The target was a nuclear transport factor 2 family protein from Reichenbachiella sp., with the sequence: MNINEIAEKLAAYCREGNWSGAQEALYAENAVSLEPAGAPNERTEGLEAIKKKGEDFDKMIEKVHSVKISEPLVADRFFTLTTFMEADFIGMGKITMEEVCVYEVADGKIVKEQFFYTPAPQG

The starting nanobody, numbered sequentially rather than by an antibody scheme, was: QVQLQESGGGLVQPGGSLRLSCAASGSIFSINAMGWYRQAPGKQREPVAISAEGREPEYAEPVKGRFTISRDNAQNKVYLQMNSLKPEDTAVYYCWLAFLPRITQSWGQGTQVTVSS

All structures and binding effects described here were predicted by computation, and none was measured experimentally.

The first variant, L100P in CDR3, was predicted to bind worse than the starting sequence, which remained the working design. Binder L100 had rested against target I95, whereas the proline variant could not be placed reliably on the target. Proline shortens the hydrophobic reach and restricts the backbone, either of which may have unsettled the loop.

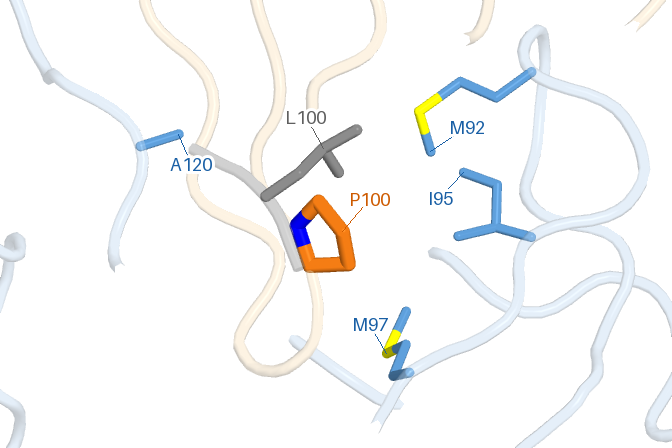
Binder L100P near target M92, I95, M97 and A120, with the old side chain in gray, the new one in orange and target residues in blue. In every panel, a dashed line is a polar contact in that particular model; only those that persist from model to model count as bonds in the text.

N32R/R102L also came out behind in the prediction. Binder N32 in CDR1 had no stable partner, but R102 in CDR3 had formed salt bridges with target E35 and E99 and lain against F115 and Y117. Leucine cannot pair with acidic side chains, a plausible reason why no dependable binding mode emerged, although the new CDR1 arginine may have contributed.

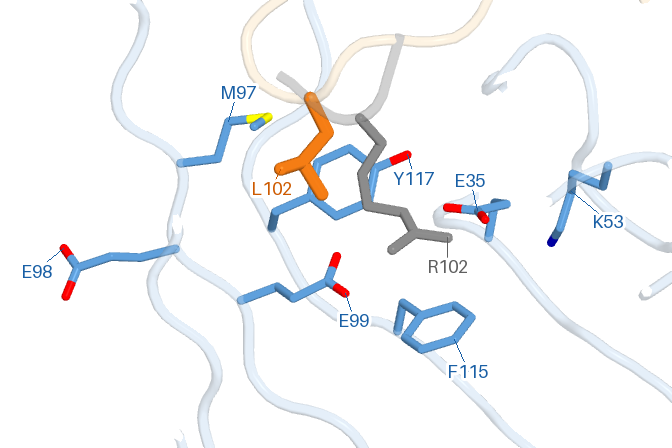
Binder R102L among target residues including E35, E99, F115 and Y117.

Predicted affinity was lower for the CDR3 variant F99L/L100R/R102E/T104S. Binder F99 and T104 had both contacted target P40, and binder L100 had met target I95. The new geometry was uncertain, but the original arrangement would have put a charge beside that isoleucine and a glutamate near target E35 and E99, both probably unfavorable.

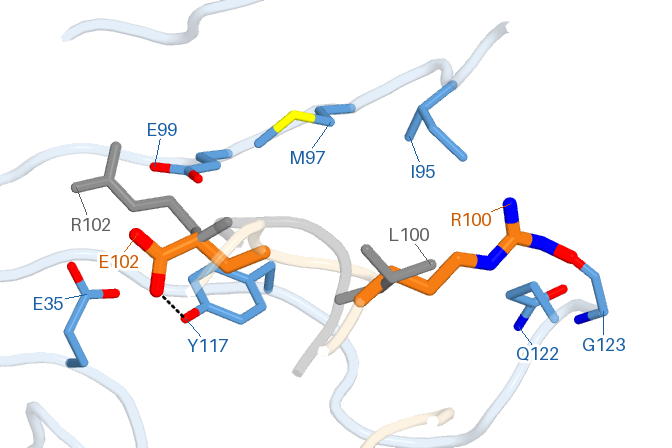
Binder R102E and L100R with target E35, I95, M97, E99 and Y117.

F29L/I50N/F99Y/L100W, spanning all three CDRs, was expected to reduce affinity. The ring of binder F29 had covered target G38, A39, P40 and P119, while binder I50 had touched target I90 and G91. Losing the ring and making position 50 polar may have weakened both patches, but the modelled complex was too uncertain to separate these effects from the added bulk in CDR3.

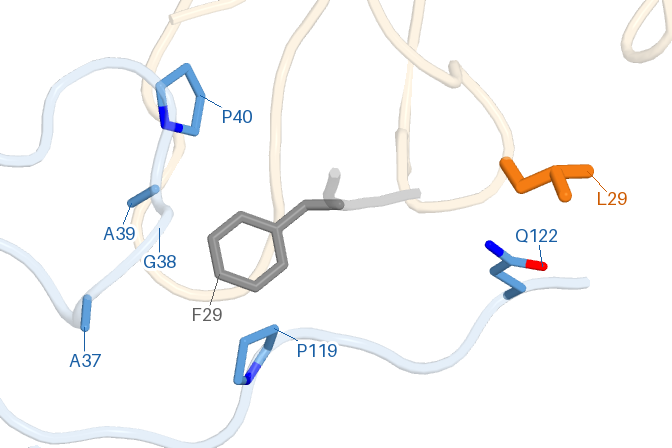
Binder F29L, laid onto the earlier design's pose, beside target G38, A39, P40 and P119.

The CDR3 replacement S106M left predicted affinity essentially unchanged and was not retained. The serine had made no persistent contact, and methionine only grazed target P40. A backbone hydrogen bond appeared between binder F29 and target Q122 without evident benefit. Position 106 seemed to lie at the margin of the interface.

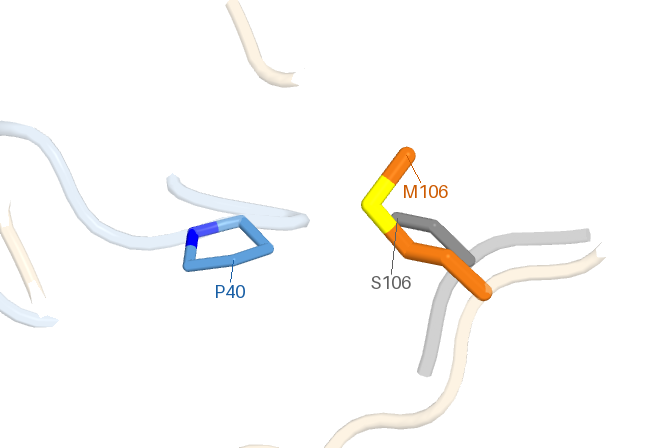
Binder S106M beside target P40.

F29L/A33L/A52Y/P101W was predicted to bind worse. Binder A33 in CDR1 and A52 in CDR2 had sat against target M92, and binder P101 against target Y117. Larger side chains may have crowded these sites while the binder also lost its F29 ring, though no trustworthy structure was obtained to confirm this.

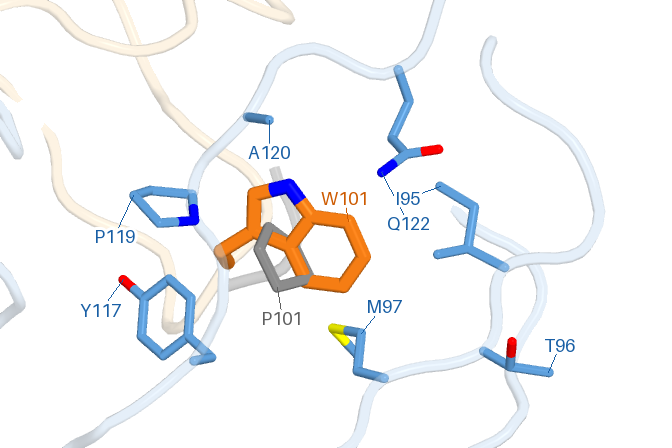
Binder P101W near target I95, M97, Y117 and P119.

The pair R102M/Q105N came out behind the working design in the prediction. Binder Q105 in CDR3 had touched target M60 and hydrogen-bonded to the backbone of D56. The variant's position on the target was unresolved, but methionine lacks the charge behind the salt bridges of binder R102, and asparagine may have been too short to substitute for glutamine.

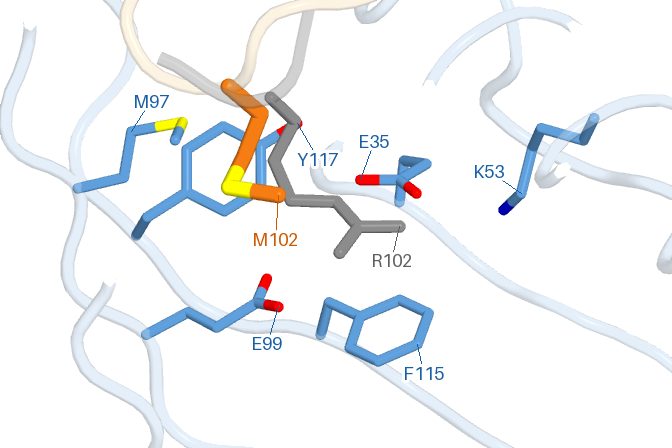
Binder R102M with target E35, K53, E99, F115 and Y117.

S30A/A98V/F99Q/I103A was predicted to bind far better and became the working design. In CDR3, V98 reached target M60 as well as M92, while the smaller A103 kept target M60 and F89 but gave up F57 and M92. Binder Q99 still met target P40, and position 30 in CDR1 exchanged target Q122 for P119. Elsewhere, binder N32 and L100 gained contact with target M92 and binder F29 with target Y117, while some contacts lapsed, including that of binder W96 with target M60. Shifting bulk from position 103 to 98 may have seated CDR3 better on this hydrophobic surface, but no replacement could be credited individually.

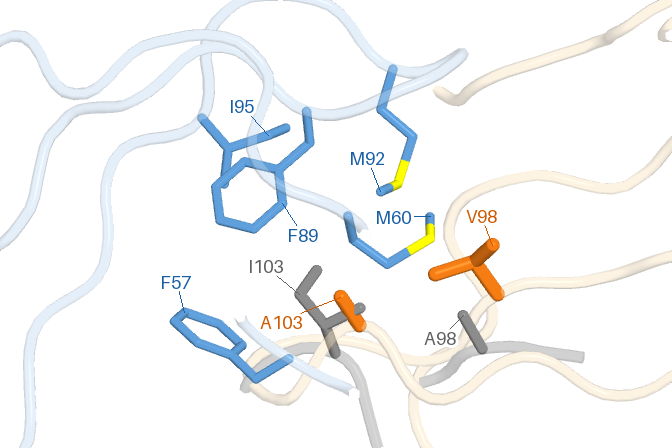
Binder I103A and A98V with target F57, M60, F89, M92 and I95.

On this new background, N32T/R55Y/Q99V/L100A had much lower predicted affinity. Binder N32, R55 and L100, one from each CDR, had all converged on target M92. Changing them together, and especially trimming leucine to alanine, may have dismantled the packing around that methionine. The variant's own contacts could not be assigned with confidence.

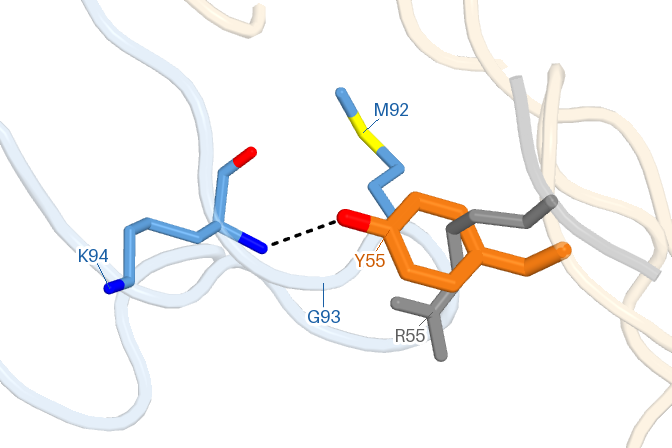
Binder R55Y beside target M92, G93 and K94.

F29R/R102M was expected to reduce affinity sharply. It removed both the aromatic ring lying across the target's G38 to P40 loop and the charge paired with target E35 and E99. No well-defined complex resulted, consistent with the loss of two anchoring side chains, though their shares could not be separated.

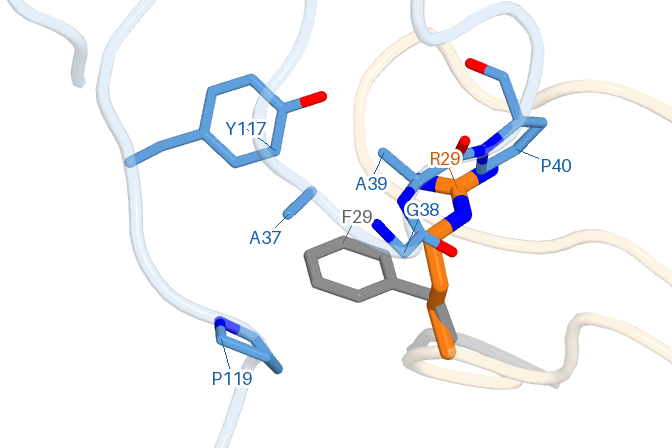
Binder F29R, laid onto the earlier design's pose, near target G38, A39, P40, Y117 and P119.

F29S/N32Y/R55K/R102Y likewise fell far behind in the prediction, and its placement was unreliable. Serine offers little of the surface that binder F29 had spread over the target loops, and tyrosine at 102, although suited to aromatic neighbors, cannot form salt bridges. The other two replacements may also have disturbed the surroundings of target M92.

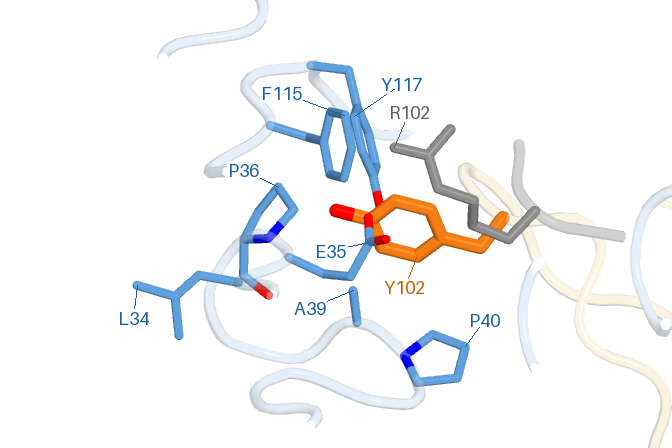
Binder R102Y, laid onto the earlier design's pose, with target E35, P36, F115 and Y117.

R55H/A103V was predicted to bind much worse. Binder H55 stayed against target M92 and added a hydrogen bond to its backbone, while binder V103 reached target F57 in addition to M60 and F89. Despite these local gains, binder N32 and L100 lost target M92, and binder V98 lost target M60. Those same contacts had been absent with isoleucine at 103, suggesting that a larger, branched residue there held the neighboring side chains away. An effect of the histidine could not be excluded.

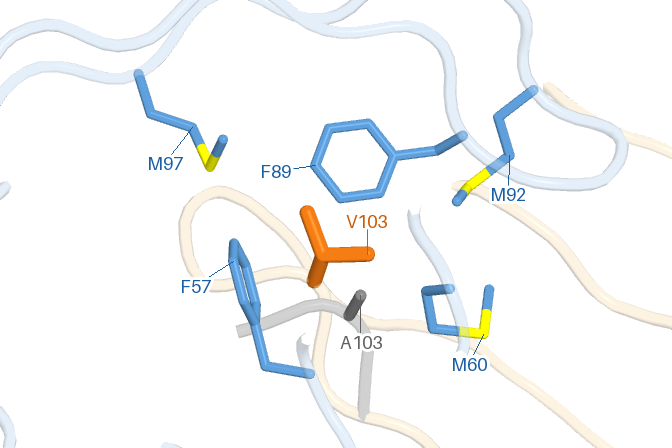
Binder A103V among target F57, M60, F89, M92 and M97.

Predicted affinity was far lower with N32F/A52I/W96M/Q99M. Binder N32 and A52 had bordered target M92, where larger side chains may not have fitted. Binder W96 had only brushed target M60 and I90, and binder Q99 had met target P40. Without a credible model of the new complex, crowding remained a conjecture.

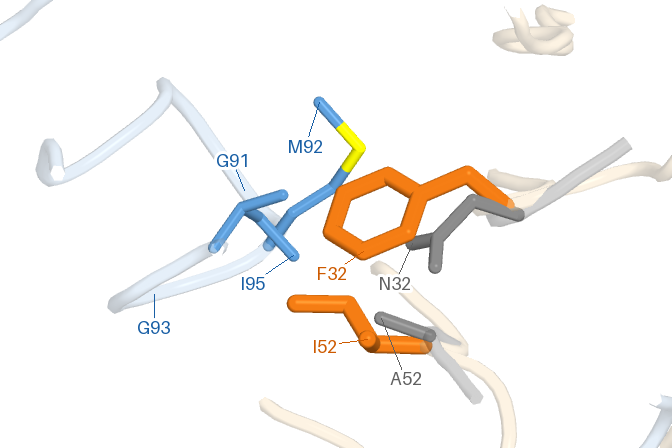
Binder N32F and A52I, laid onto the earlier design's pose, near target G91, M92, G93 and I95.

The single CDR3 replacement Q105E was expected to enhance affinity and was carried forward. Glutamate lay against target M60 just as glutamine had, and no new salt bridge appeared. The change added a negative charge with almost no change in shape, but the contacts did not explain the gain.

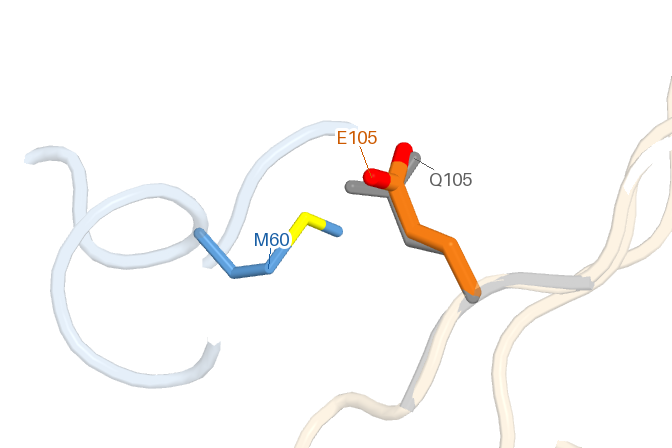
Binder Q105E beside target M60.

L100I/T104V, also in CDR3, came out ahead in the prediction, and both replacements entered the working design. Binder I100 kept target M92 but no longer touched I95, and binder V104 remained on target P40. Elsewhere, binder S27 in CDR1 gained a hydrogen bond to the backbone of target G38 and binder R102 regained target Y117, while binder A52 lost target M92. Valine has a methyl in place of threonine's hydroxyl, which probably suited the nonpolar proline ring, although this variant did not isolate that effect.

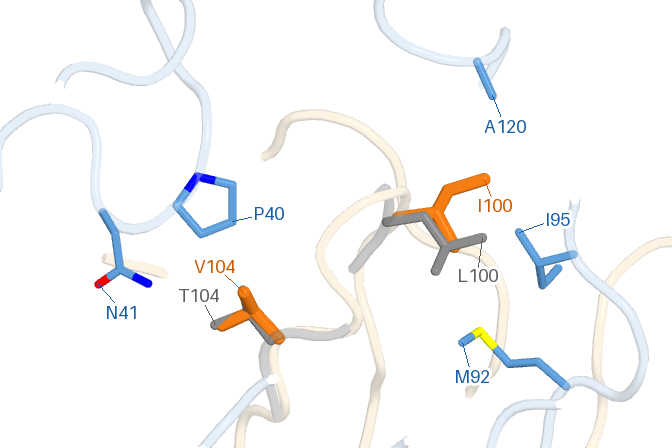
Binder L100I and T104V with target P40, N41, M92, I95 and A120.

I31L/I100L, which paired a CDR1 replacement with a reversion, was predicted to bind worse. Either residue at binder position 31 only skimmed target Q122. Binder L100 recovered target I95 and binder A52 returned to target M92, but the hydrogen bond from binder S27 to target G38 disappeared. This hinted that isoleucine at 100 supported a better overall seating, though position 31 could also have influenced the shape of CDR1.

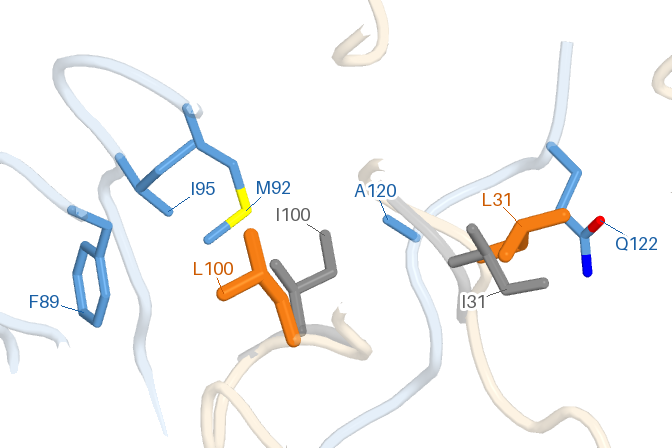
Binder I100L and I31L with target F89, M92, I95, A120 and Q122.

S27I/F29V/I31L/R102Q came out far behind in the prediction, with no convincing orientation on the target. Isoleucine lacks the hydroxyl with which binder S27 could bond to target G38, and valine could hardly span the surface that binder F29 had covered, from target P36 to P40 and Y117 to P119. Glutamine at 102 kept polarity but not charge. Any of these losses may have contributed.

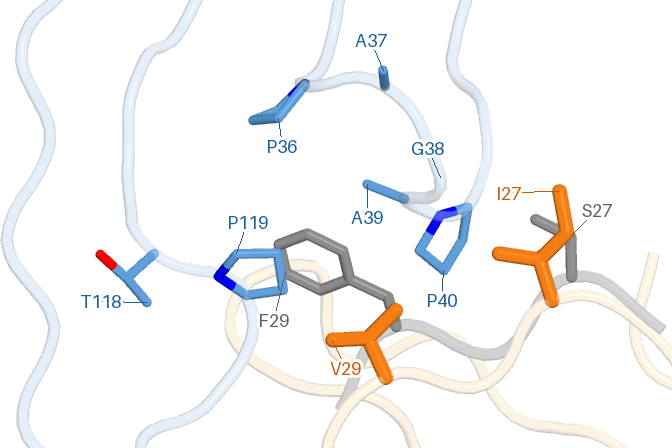
Binder F29V and S27I near target P36, G38, A39, P40, T118 and P119.

V104S alone gave much lower predicted affinity. Serine still touched target P40, but the hydrogen bond between binder S27 and target G38 was again lost as binder A52 returned to target M92. A small polar residue probably covered the proline less well than valine and allowed the binder to shift. Keeping a contact was therefore not the same as keeping its predicted value.

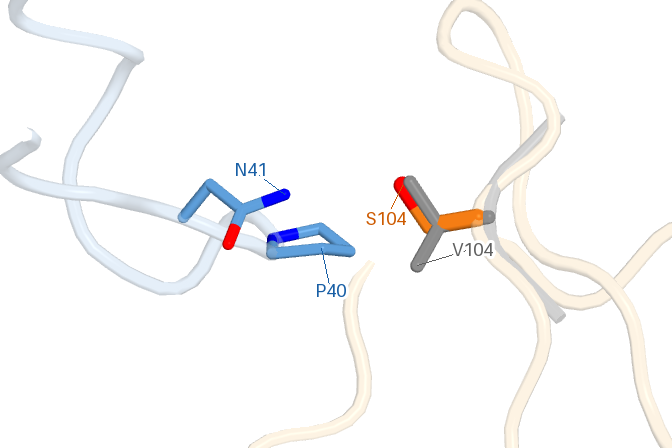
Binder V104S beside target P40 and N41.

R55E/R102S was expected to reduce affinity greatly and was not adopted. Binder R55 had lain against target M92 and G93, whereas glutamate scarcely reached M92. Binder S102 lost the salt bridges to target E35 and E99 and made only glancing contact with P40, F57 and Y117, while binder A103 picked up target F57. The unpaired acidic site was a likely cause, possibly compounded by the weaker CDR2 contact.

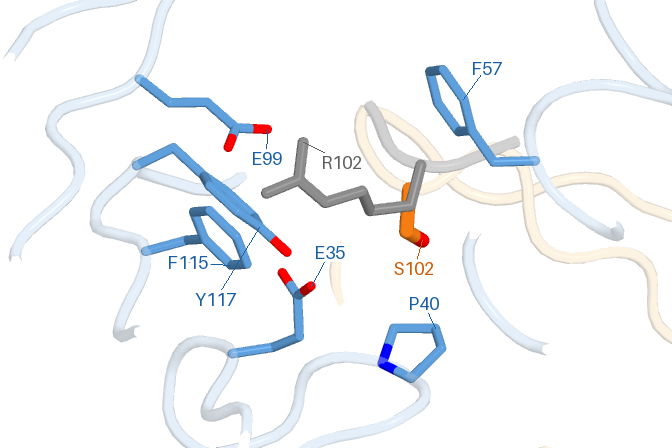
Binder R102S with target E35, P40, F57, E99, F115 and Y117.

The best design overall carried S30A/A98V/F99Q/L100I/I103A/T104V/Q105E, had a confidently modelled interface, and was predicted to bind far better than the starting nanobody. Its sequence was: QVQLQESGGGLVQPGGSLRLSCAASGSIFAINAMGWYRQAPGKQREPVAISAEGREPEYAEPVKGRFTISRDNAQNKVYLQMNSLKPEDTAVYYCWLVQIPRAVESWGQGTQVTVSS

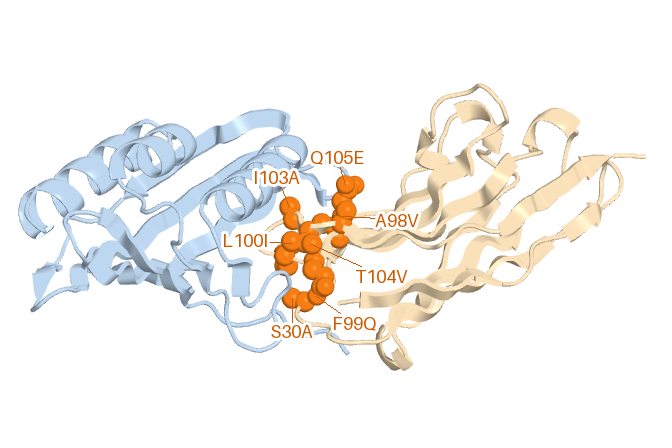
The whole final complex, with the target in pale blue, the binder in pale orange and side chains that differ from the start as orange spheres.

Taken together, the predictions favored a long, positively charged residue at binder position 102, where arginine paired with target E35 and E99 and lay against F115 and Y117. They also favored an aromatic ring at binder position 29, spread over the target loops around P40 and P119. Every variant that altered either residue fell behind, although neither was replaced alone. Nearby, valine at binder position 104 was clearly preferred to serine against target P40, and a hydrogen bond from binder S27 to target G38 accompanied the best result.

On the hydrophobic surface formed by target M60, F89 and M92, the predictions favored closely fitted aliphatic side chains, namely binder V98, I100 and a small A103. Binder N32, A33 and R55 completed the surroundings of target M92, and glutamate was preferred to glutamine at binder position 105. The changes to avoid, inferred mostly from combined replacements, were removing the charge at 102 or the ring at 29, placing proline at 100 or a small polar residue at 104, and adding bulk at 32, 33, 52 or 103.